# Substitutions in a minibinder against a bacterial MTTase N-terminal domain-containing protein

The target is a bacterial MTTase N-terminal domain-containing protein.

Target sequence: MGRVMGKVFIQTYGCQMNEYDTDKMFELLGTQNYTPASTMDEADLVLLNTCSVRDKAEQKVYSELGRMRRLKKQNPNVKIGVGGCVAQQEGVKILKRAENVDFVFGTDNLLNFLRF

Starting binder sequence: SQEEEDELMIMIFQLLFLPDMFLKMLGEPPSARVRALRAEARRIVRDGASEAEIRSLGRRLRAEAERLRRRVEAAQ

Structure prediction before any mutation:
């Protein structure tokens, strides 16, 4: 009986460092029974990662979260996380505005929790 | 104190990742217990709560995550 692997889709906004963090996140999630998803539609876990709390980055996050309402209708078990500077500095405002966000992550807590 | 309560709620939503991750590692479906904790967190975001209520949610969430972590360790 084979183990069911989770699928993770990571959307990165911003600078080169976010792309490096994205690669590290895929590596660590791979150790926890996740593989990369080609599209959001097939993912069990969707992460939005940003390096900036500028107005444009915040609005892009809200736009993507709006589109993701369909994901939860199609797959009620999908989990949506928001991380990076947007989560740390705008925090509760994001949670109030986007009810489909399931959790918040930072580089520290995601890496630490995935390693035990 | 609003700032402190906001920081606690961000921490709550950071902790919400753990039970789902542990359940995935165990090969189990989403949990009614975790859904209830998530719904409570959502109500607090919407309606507010005392600091004591927020800290109580955090303790219960950590306890659930630790219970699931022990199951993951036992399965290895």
């Amino acid at each position: 009986m084979g183990r069911v692997m989770g699928k993770v889709f990571i959307q990165t906004y911003g600078c080169q460092m976010n792309e490096y963090d994205t690669d590290k996140m895929f590596e660590l999630l791979g150790t926890q029974n996740y593989t990369p998803a080609s599209t959001m539609d097939e993912a069990d876990l969707v992460l939005l990662n940003t390096c900036s709390v500028r107005d444009k980055a915040e609005q892009k996050v809200y736009s993507e979260l709006g589109r993701m309402r369909r994901l939860k209708k199609q797959n009620p078990n999908v989990k949506i996380g928001v991380g990076g500077c947007v989560a740390q500095q705008e925090g509760v405002k994001i949670l109030k505005r986007a009810e489909n966000v399931d959790f918040v992550f930072g580089t520290d807590n995601l890496l630490n929790f995935l390693r035990f | 104190s609003q700032e402190e309560e906001d920081e606690l709620m961000i921490m709550i939503f950071q902790l919400l990742f753990l039970p789902d991750m542990f359940l995935k590692m165990l090969g189990e479906p989403p949990s009614a217990r975790v859904r209830a904790l998530r719904a409570e967190a959502r109500r607090i975001v919407r309606d507010g709560a005392s600091e004591a209520e927020i800290r109580s949610l955090g303790r219960r969430l950590r306890a659930e995550a630790e219970r699931l972590r022990r199951r993951v360790e036992a399965a290895q």

All structures and effects on binding described here are computed predictions, presumably reasonable but not measured.

## Gln14→Leu and Arg38→Val

Q: The starting binder is the first reference. Its Gln14, in helix 1, touches target Val104. Its Arg38, in helix 2, lies near the target's like-charged Lys79 and holds Asp102 through a salt bridge and a hydrogen bond to the backbone. What do Gln14→Leu and Arg38→Val do to binding?

A: They are predicted to weaken it greatly, and no reliable bound pose emerges. Losing the pairing with target Asp102 may matter, but either substitution could be responsible.

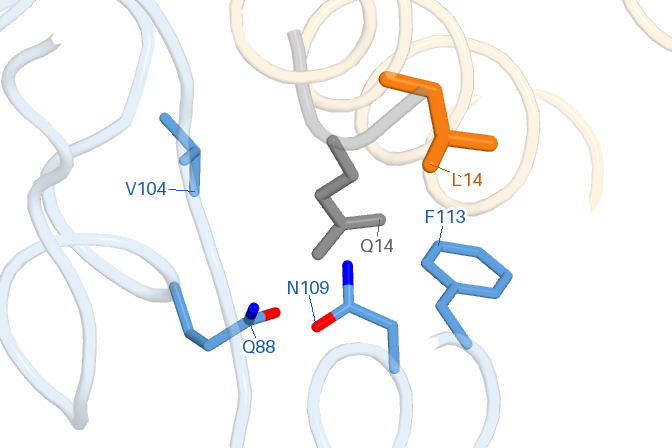
Gln14→Leu overlaid on the reference pose, with the old side chain gray, the new one orange, and target residues including Val104 and Phe113 blue. Dashes in these pictures mark polar contacts in a single prediction; a bond that most other predictions lack is treated as absent in the text.

## Asp6→Met and Val45→Trp

Q: Binder Asp6, in helix 1, rests against target Val92, and binder Val45, in helix 2, against target Leu95 and Lys96. Which bin fits Asp6→Met with Val45→Trp: stronger binder, weaker binder, or no change?

A: A much weaker binder, by prediction. The design cannot be placed on the target with any certainty. Tryptophan may be too bulky here, though its effect cannot be separated from the methionine's.

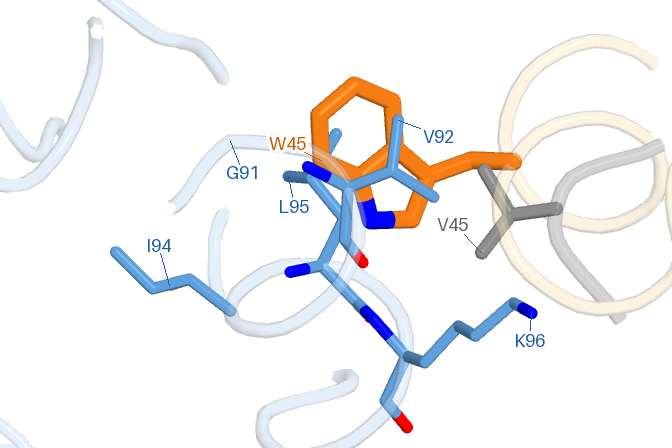
Val45→Trp overlaid on the reference pose, near target Val92, Leu95 and Lys96.

## Phe17→Arg

Q: Binder Phe17, in helix 1, nestles against target Leu45, Phe103 and Leu114. Is the Phe17→Arg design better, worse, or the same as the reference for binding?

A: Far worse in the prediction, with no convincing complex. The likely reason is that arginine brings a charge into a hydrophobic patch, where shedding its water is costly, and cannot replace the ring's packing.

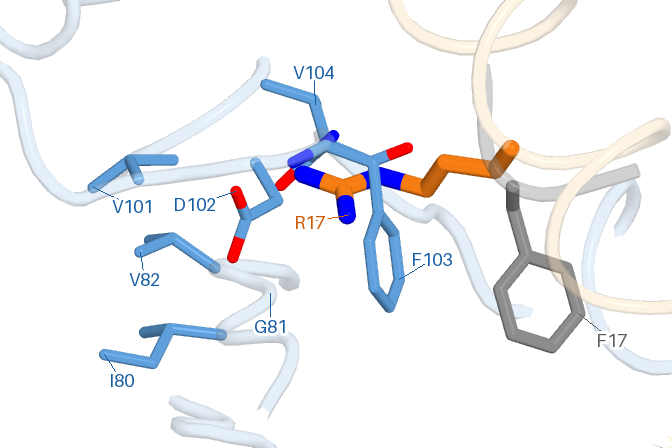
Phe17→Arg overlaid on the reference pose, near target Asp102, Phe103 and Val104.

## Leu18→Phe and Arg42→Leu

Q: Binder Leu18, in helix 1, contacts target Phe113. Binder Arg42, in helix 2, lies against target Glu99 and hydrogen-bonds to the target backbone at Leu95 and Val101. Do Leu18→Phe and Arg42→Leu impair binding?

A: Yes, predicted binding is severely impaired, and the pose becomes uncertain. A leucine side chain cannot make arginine's hydrogen bonds, and phenylalanine may crowd its neighbours. Either could explain the loss.

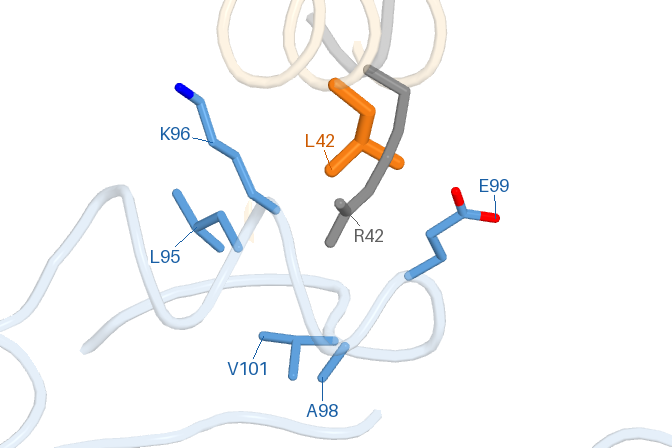
Arg42→Leu overlaid on the reference pose, near target Leu95, Glu99 and Val101.

## Lys24→Glu and Val72→Met

Q: Binder Lys24, in helix 1, forms a salt bridge with target Asp44, while binder Val72, in helix 3, has no consistent target contact. What do Lys24→Glu and Val72→Met do to binding?

A: They weaken modelled binding sharply, leaving no dependable pose. Glutamate would probably repel target Asp44, although the methionine may also contribute.

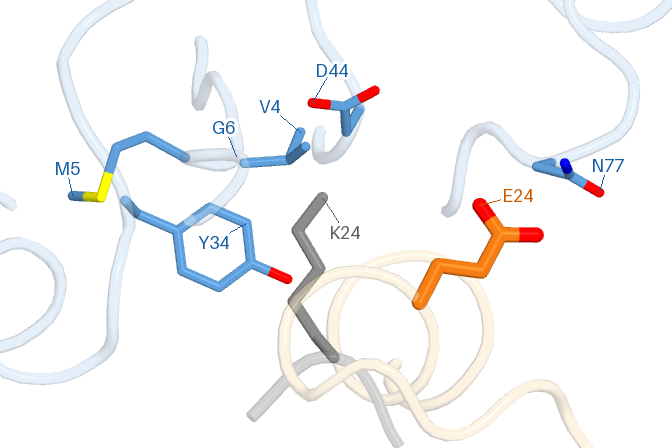
Lys24→Glu overlaid on the reference pose, near target Val4, Tyr34 and Asp44.

## Phe17→Trp and Asp20→Pro

Q: In binder helix 1, Phe17 meets target Leu45, Phe103 and Leu114, and Asp20 meets target Lys79. How would you sort Phe17→Trp with Asp20→Pro: stronger binder, weaker binder, or no change?

A: A weaker binder is predicted, in a shifted pose. Binder Trp17 touches target Lys79, Asp102 and Phe103 and hydrogen-bonds to the Asp102 backbone. Binder Pro20 has no lasting partner, and binder Arg38 loses its bonds to target Asp102. New contacts from binder Ile10, Gln14 and Leu18 evidently do not compensate. The larger ring may displace the helix, or proline may distort it.

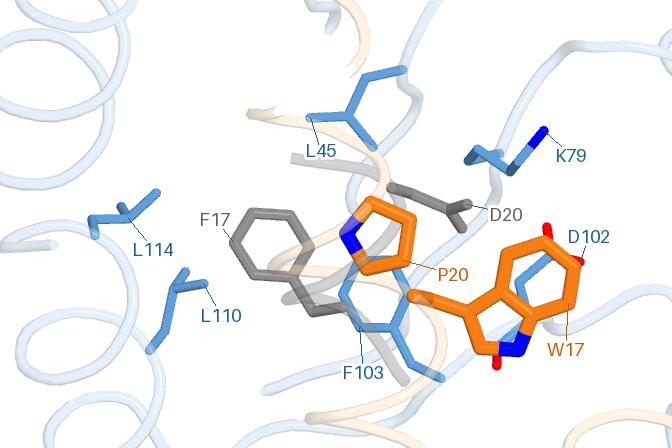
Phe17→Trp and Asp20→Pro, with target Leu45, Lys79, Asp102 and Phe103.

## Val72→Asp

Q: Binder Val72, near the end of helix 3, does not regularly touch the target. Does the Val72→Asp design bind better than the reference, worse, or the same?

A: It is expected to bind far worse, and no trustworthy pose is found. Target contacts do not explain this. Aspartate, which is charged and a poor helix former, may disturb the binder's own fold.

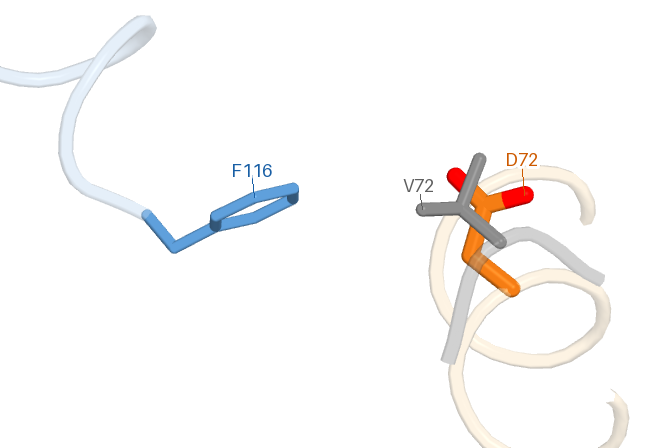
Val72→Asp overlaid on the reference pose, with target Phe116.

## Met25→Gln and Ala32→Pro

Q: Binder Met25, in helix 1, leans on target Gln32, while binder Ala32, in helix 2, has no regular partner on the target. Do Met25→Gln and Ala32→Pro impair binding?

A: No, they improve predicted binding, and this design becomes the reference. Binder Gln25 hydrogen-bonds to target Arg3 and Gln32, and its backbone bonds to that of target Val4. Binder Ile10, Leu15 and Phe17 gain contacts with target Val104, Phe113 and Leu29, respectively. An amide plausibly suits this polar spot better than methionine. However, binder Pro32, still without a partner, might help by stiffening the start of helix 2, so the credit belongs to the pair.

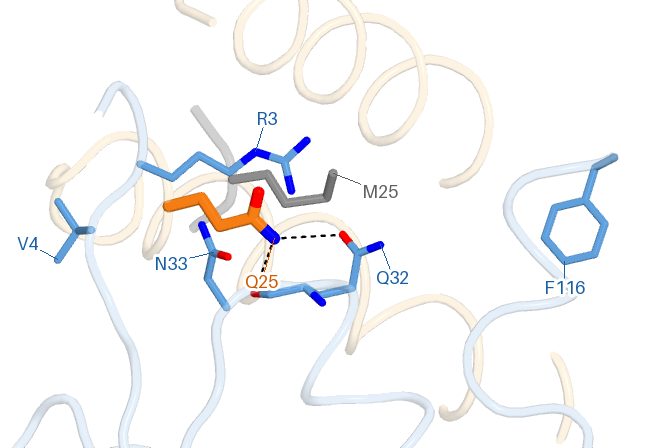
Met25→Gln, with target Arg3, Val4 and Gln32.

## Glu66→Arg

Q: Binder Glu66, in helix 3, makes no persistent target contact in the reference. What does Glu66→Arg do to binding?

A: Nothing notable; computed binding holds steady, and the substitution is not kept. Binder Arg66 and Ala65 both reach target Phe116, but these contacts may be too peripheral to matter.

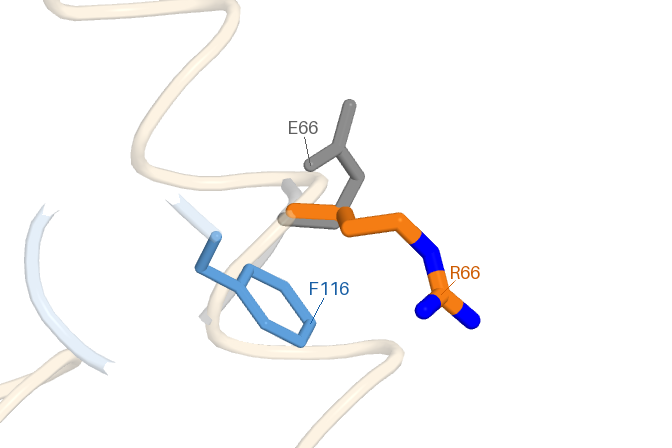
Glu66→Arg, with target Phe116.

## Pro19→Ile

Q: Binder Pro19 sits within helix 1 without consistently touching the target. Where does Pro19→Ile belong: stronger binder, weaker binder, or no change?

A: A much stronger binder, as modelled, and the new reference. Binder Ile19 does not engage the target either, but contacts along its helix rearrange. Binder Gln14 gains a hydrogen bond to the backbone of target Val104, and binder Phe17 adds target Lys79 and Phe113. Meanwhile, binder Ile10 leaves target Gly91 and Val92, and binder Phe13 loses its backbone bond to target Val104.

Proline lacks the backbone NH needed for regular helical hydrogen bonding. Replacing it probably steadies helix 1 and seats its binding face better.

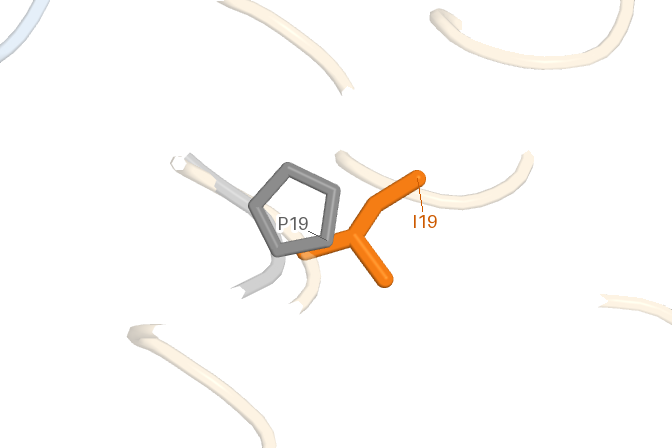
Pro19→Ile, with no target residue near enough to be drawn.

## Phe13→His and Leu18→Ile

Q: In binder helix 1, Phe13 lies against target Leu95, Asp102 and Phe103, and Leu18 against target Phe113, Leu114 and Phe116. Is the design with Phe13→His and Leu18→Ile better, worse, or the same as the reference?

A: Worse in predicted binding, so neither substitution is kept. Binder His13 retains the same partners, but binder Ile18 loses target Leu114. Binder Arg42 lets go of target Leu95 and Glu99, while binder Ile10 regains target Val92. Histidine's polarity or isoleucine's different branching may fit this largely hydrophobic surface less well.

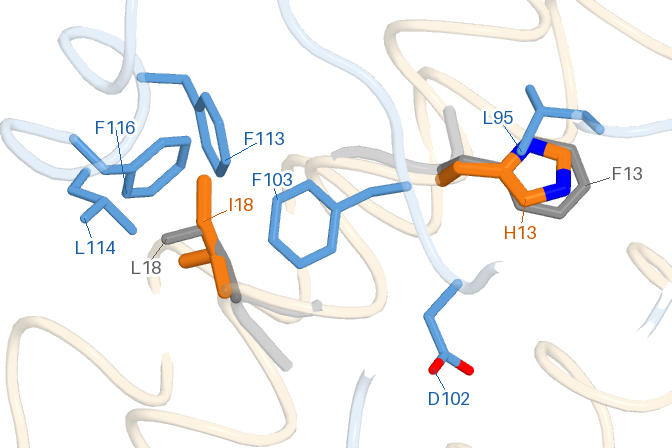
Phe13→His and Leu18→Ile, with target Leu95, Phe103, Phe113 and Leu114.

## Phe17→Gln

Q: Binder Phe17 now contacts target Leu45, Lys79, Phe103, Phe113 and Leu114. Does Phe17→Gln impair binding?

A: Yes, computed binding is greatly impaired, with no credible pose. Since neutral glutamine fares badly as arginine does, charge alone is unlikely to be the problem. The site seems to need a hydrophobic side chain, and the tryptophan design suggests, less cleanly, that size matters too.

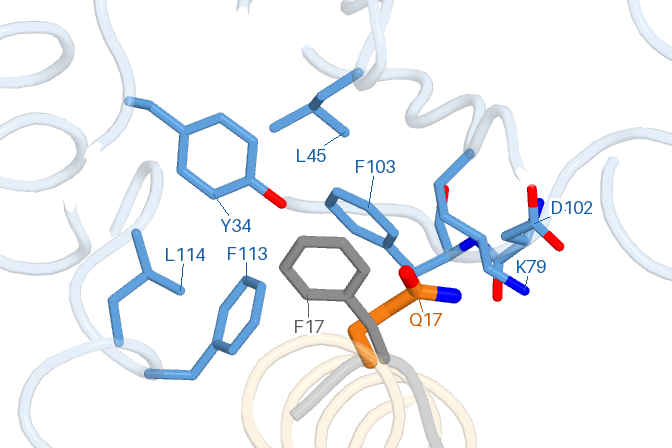
Phe17→Gln overlaid on the reference pose, near target Leu45, Phe103, Phe113 and Leu114.

## Met21→Leu

Q: Binder Met21, in helix 1, touches target Gln32, Tyr34 and Leu114. What does Met21→Leu do to binding?

A: Nothing notable is predicted, and methionine stays. Binder Leu21 reaches only target Tyr34, which suggests that a shorter hydrophobic side chain is enough here.

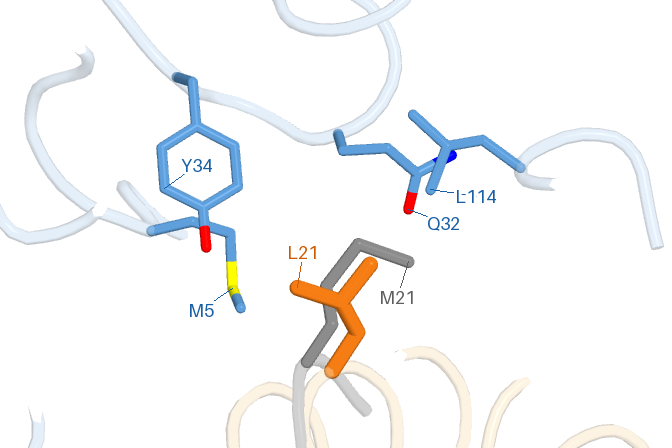
Met21→Leu, with target Gln32, Tyr34 and Leu114.

## Arg42→Lys

Q: Binder Arg42 hydrogen-bonds to the target backbone at Leu95, Glu99 and Val101. Which bin fits Arg42→Lys: stronger binder, weaker binder, or no change?

A: Essentially no change is expected, and arginine stays. Binder Lys42 bonds only to the backbone of target Glu99. A positively charged donor near these carbonyls may be all that is needed.

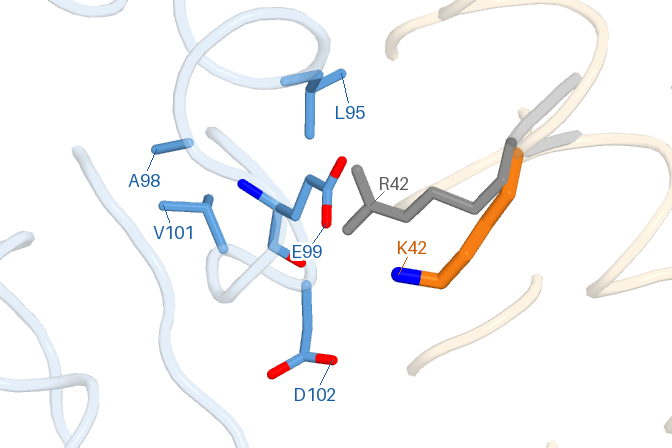
Arg42→Lys, with target Leu95, Glu99 and Val101.

## Val45→Leu and Arg62→Tyr

Q: Binder Val45 rests on target Leu95 and Lys96, and binder Arg62, in helix 3, on target Phe116. Is the design with Val45→Leu and Arg62→Tyr better, worse, or the same as the reference?

A: About the same in modelled binding, so the reference stands. Both new side chains keep their partners, although binder Phe13 loses target Phe103 and binder Arg42 loosens its hold on target Leu95 and Glu99. Position 45 apparently has room for a modestly larger aliphatic group.

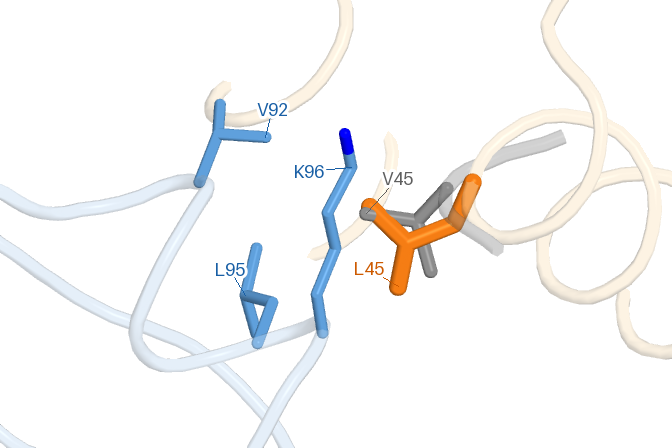
Val45→Leu, with target Val92, Leu95 and Lys96.

## Arg69→Gln

Q: Binder Arg69, in helix 3, lies alongside target Phe116. Does Arg69→Gln impair binding?

A: No; predicted binding is left intact, and the reference is unchanged. Binder Gln69 still touches target Phe116, so the contact probably does not depend on charge.

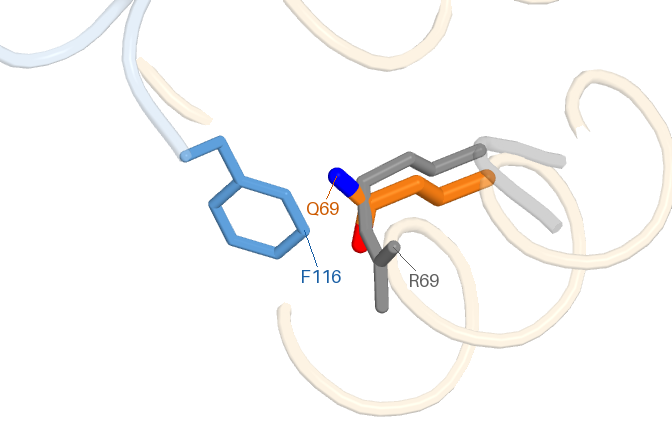
Arg69→Gln, with target Phe116.

## Met9→Gln

Q: Binder Met9, in helix 1, only grazes target Val92 and Leu95. What does Met9→Gln do to binding?

A: Computed binding holds steady, and the substitution is not adopted. Binder Gln9 settles against target Val92, presumably near enough to the rim for its amide to stay in water.

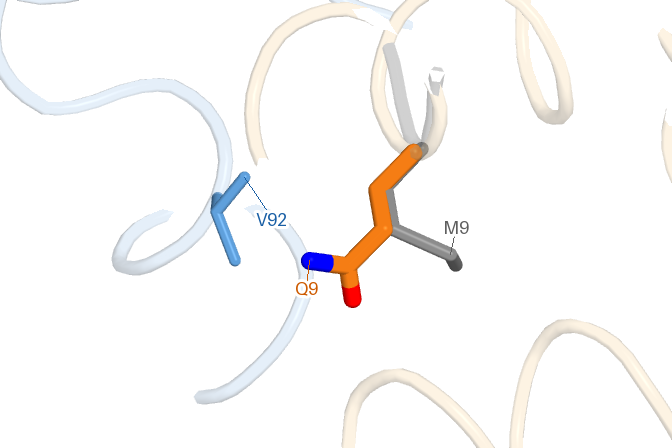
Met9→Gln, with target Val92.

## The final design

The best design overall carries Pro19→Ile, Met25→Gln and Ala32→Pro, and is predicted to bind far better than the starting binder.

Final sequence: SQEEEDELMIMIFQLLFLIDMFLKQLGEPPSPRVRALRAEARRIVRDGASEAEIRSLGRRLRAEAERLRRRVEAAQ

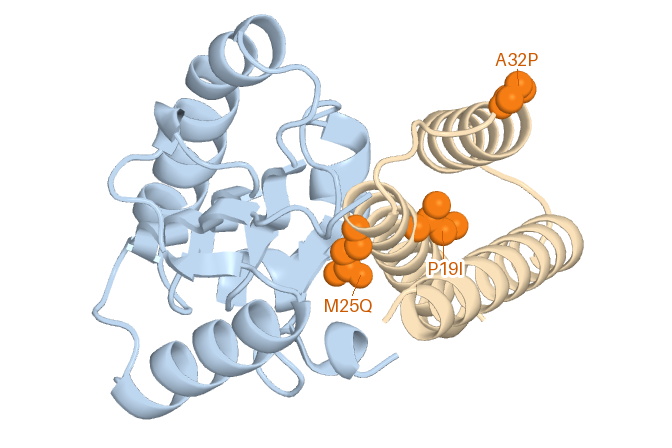
The final complex, with the target pale blue, the binder pale orange, and the side chains from Pro19→Ile, Met25→Gln and Ala32→Pro as orange spheres.

## What this target wants from a binder

The predictions favor a proline-free helix 1 that presents binder Phe13, Phe17, Leu18 and Met21 to the target's hydrophobic surface around Leu45, Leu95, Phe103, Phe113 and Leu114. The evidence is clearest for phenylalanine at binder position 17, while position 21 also accepts leucine.

Around this core, they favor polar partners: binder Gln14 for the backbone of target Val104, Lys24 for target Asp44, arginine or lysine at 42 for the target backbone near Glu99, and Gln25, tested only alongside binder Pro32, for target Gln32. Binder position 45 takes valine or leucine. Helix 3 covers target Phe116 and tolerates the substitutions tried at 62, 66 and 69.

The predictions argue against arginine or glutamine at binder position 17 and aspartate at 72. Less certainly, because these come in pairs, they disfavor tryptophan at 17 or 45, proline at 20, charge reversal at 24, His13 with Ile18, and hydrophobic replacements for binder Arg38 or Arg42.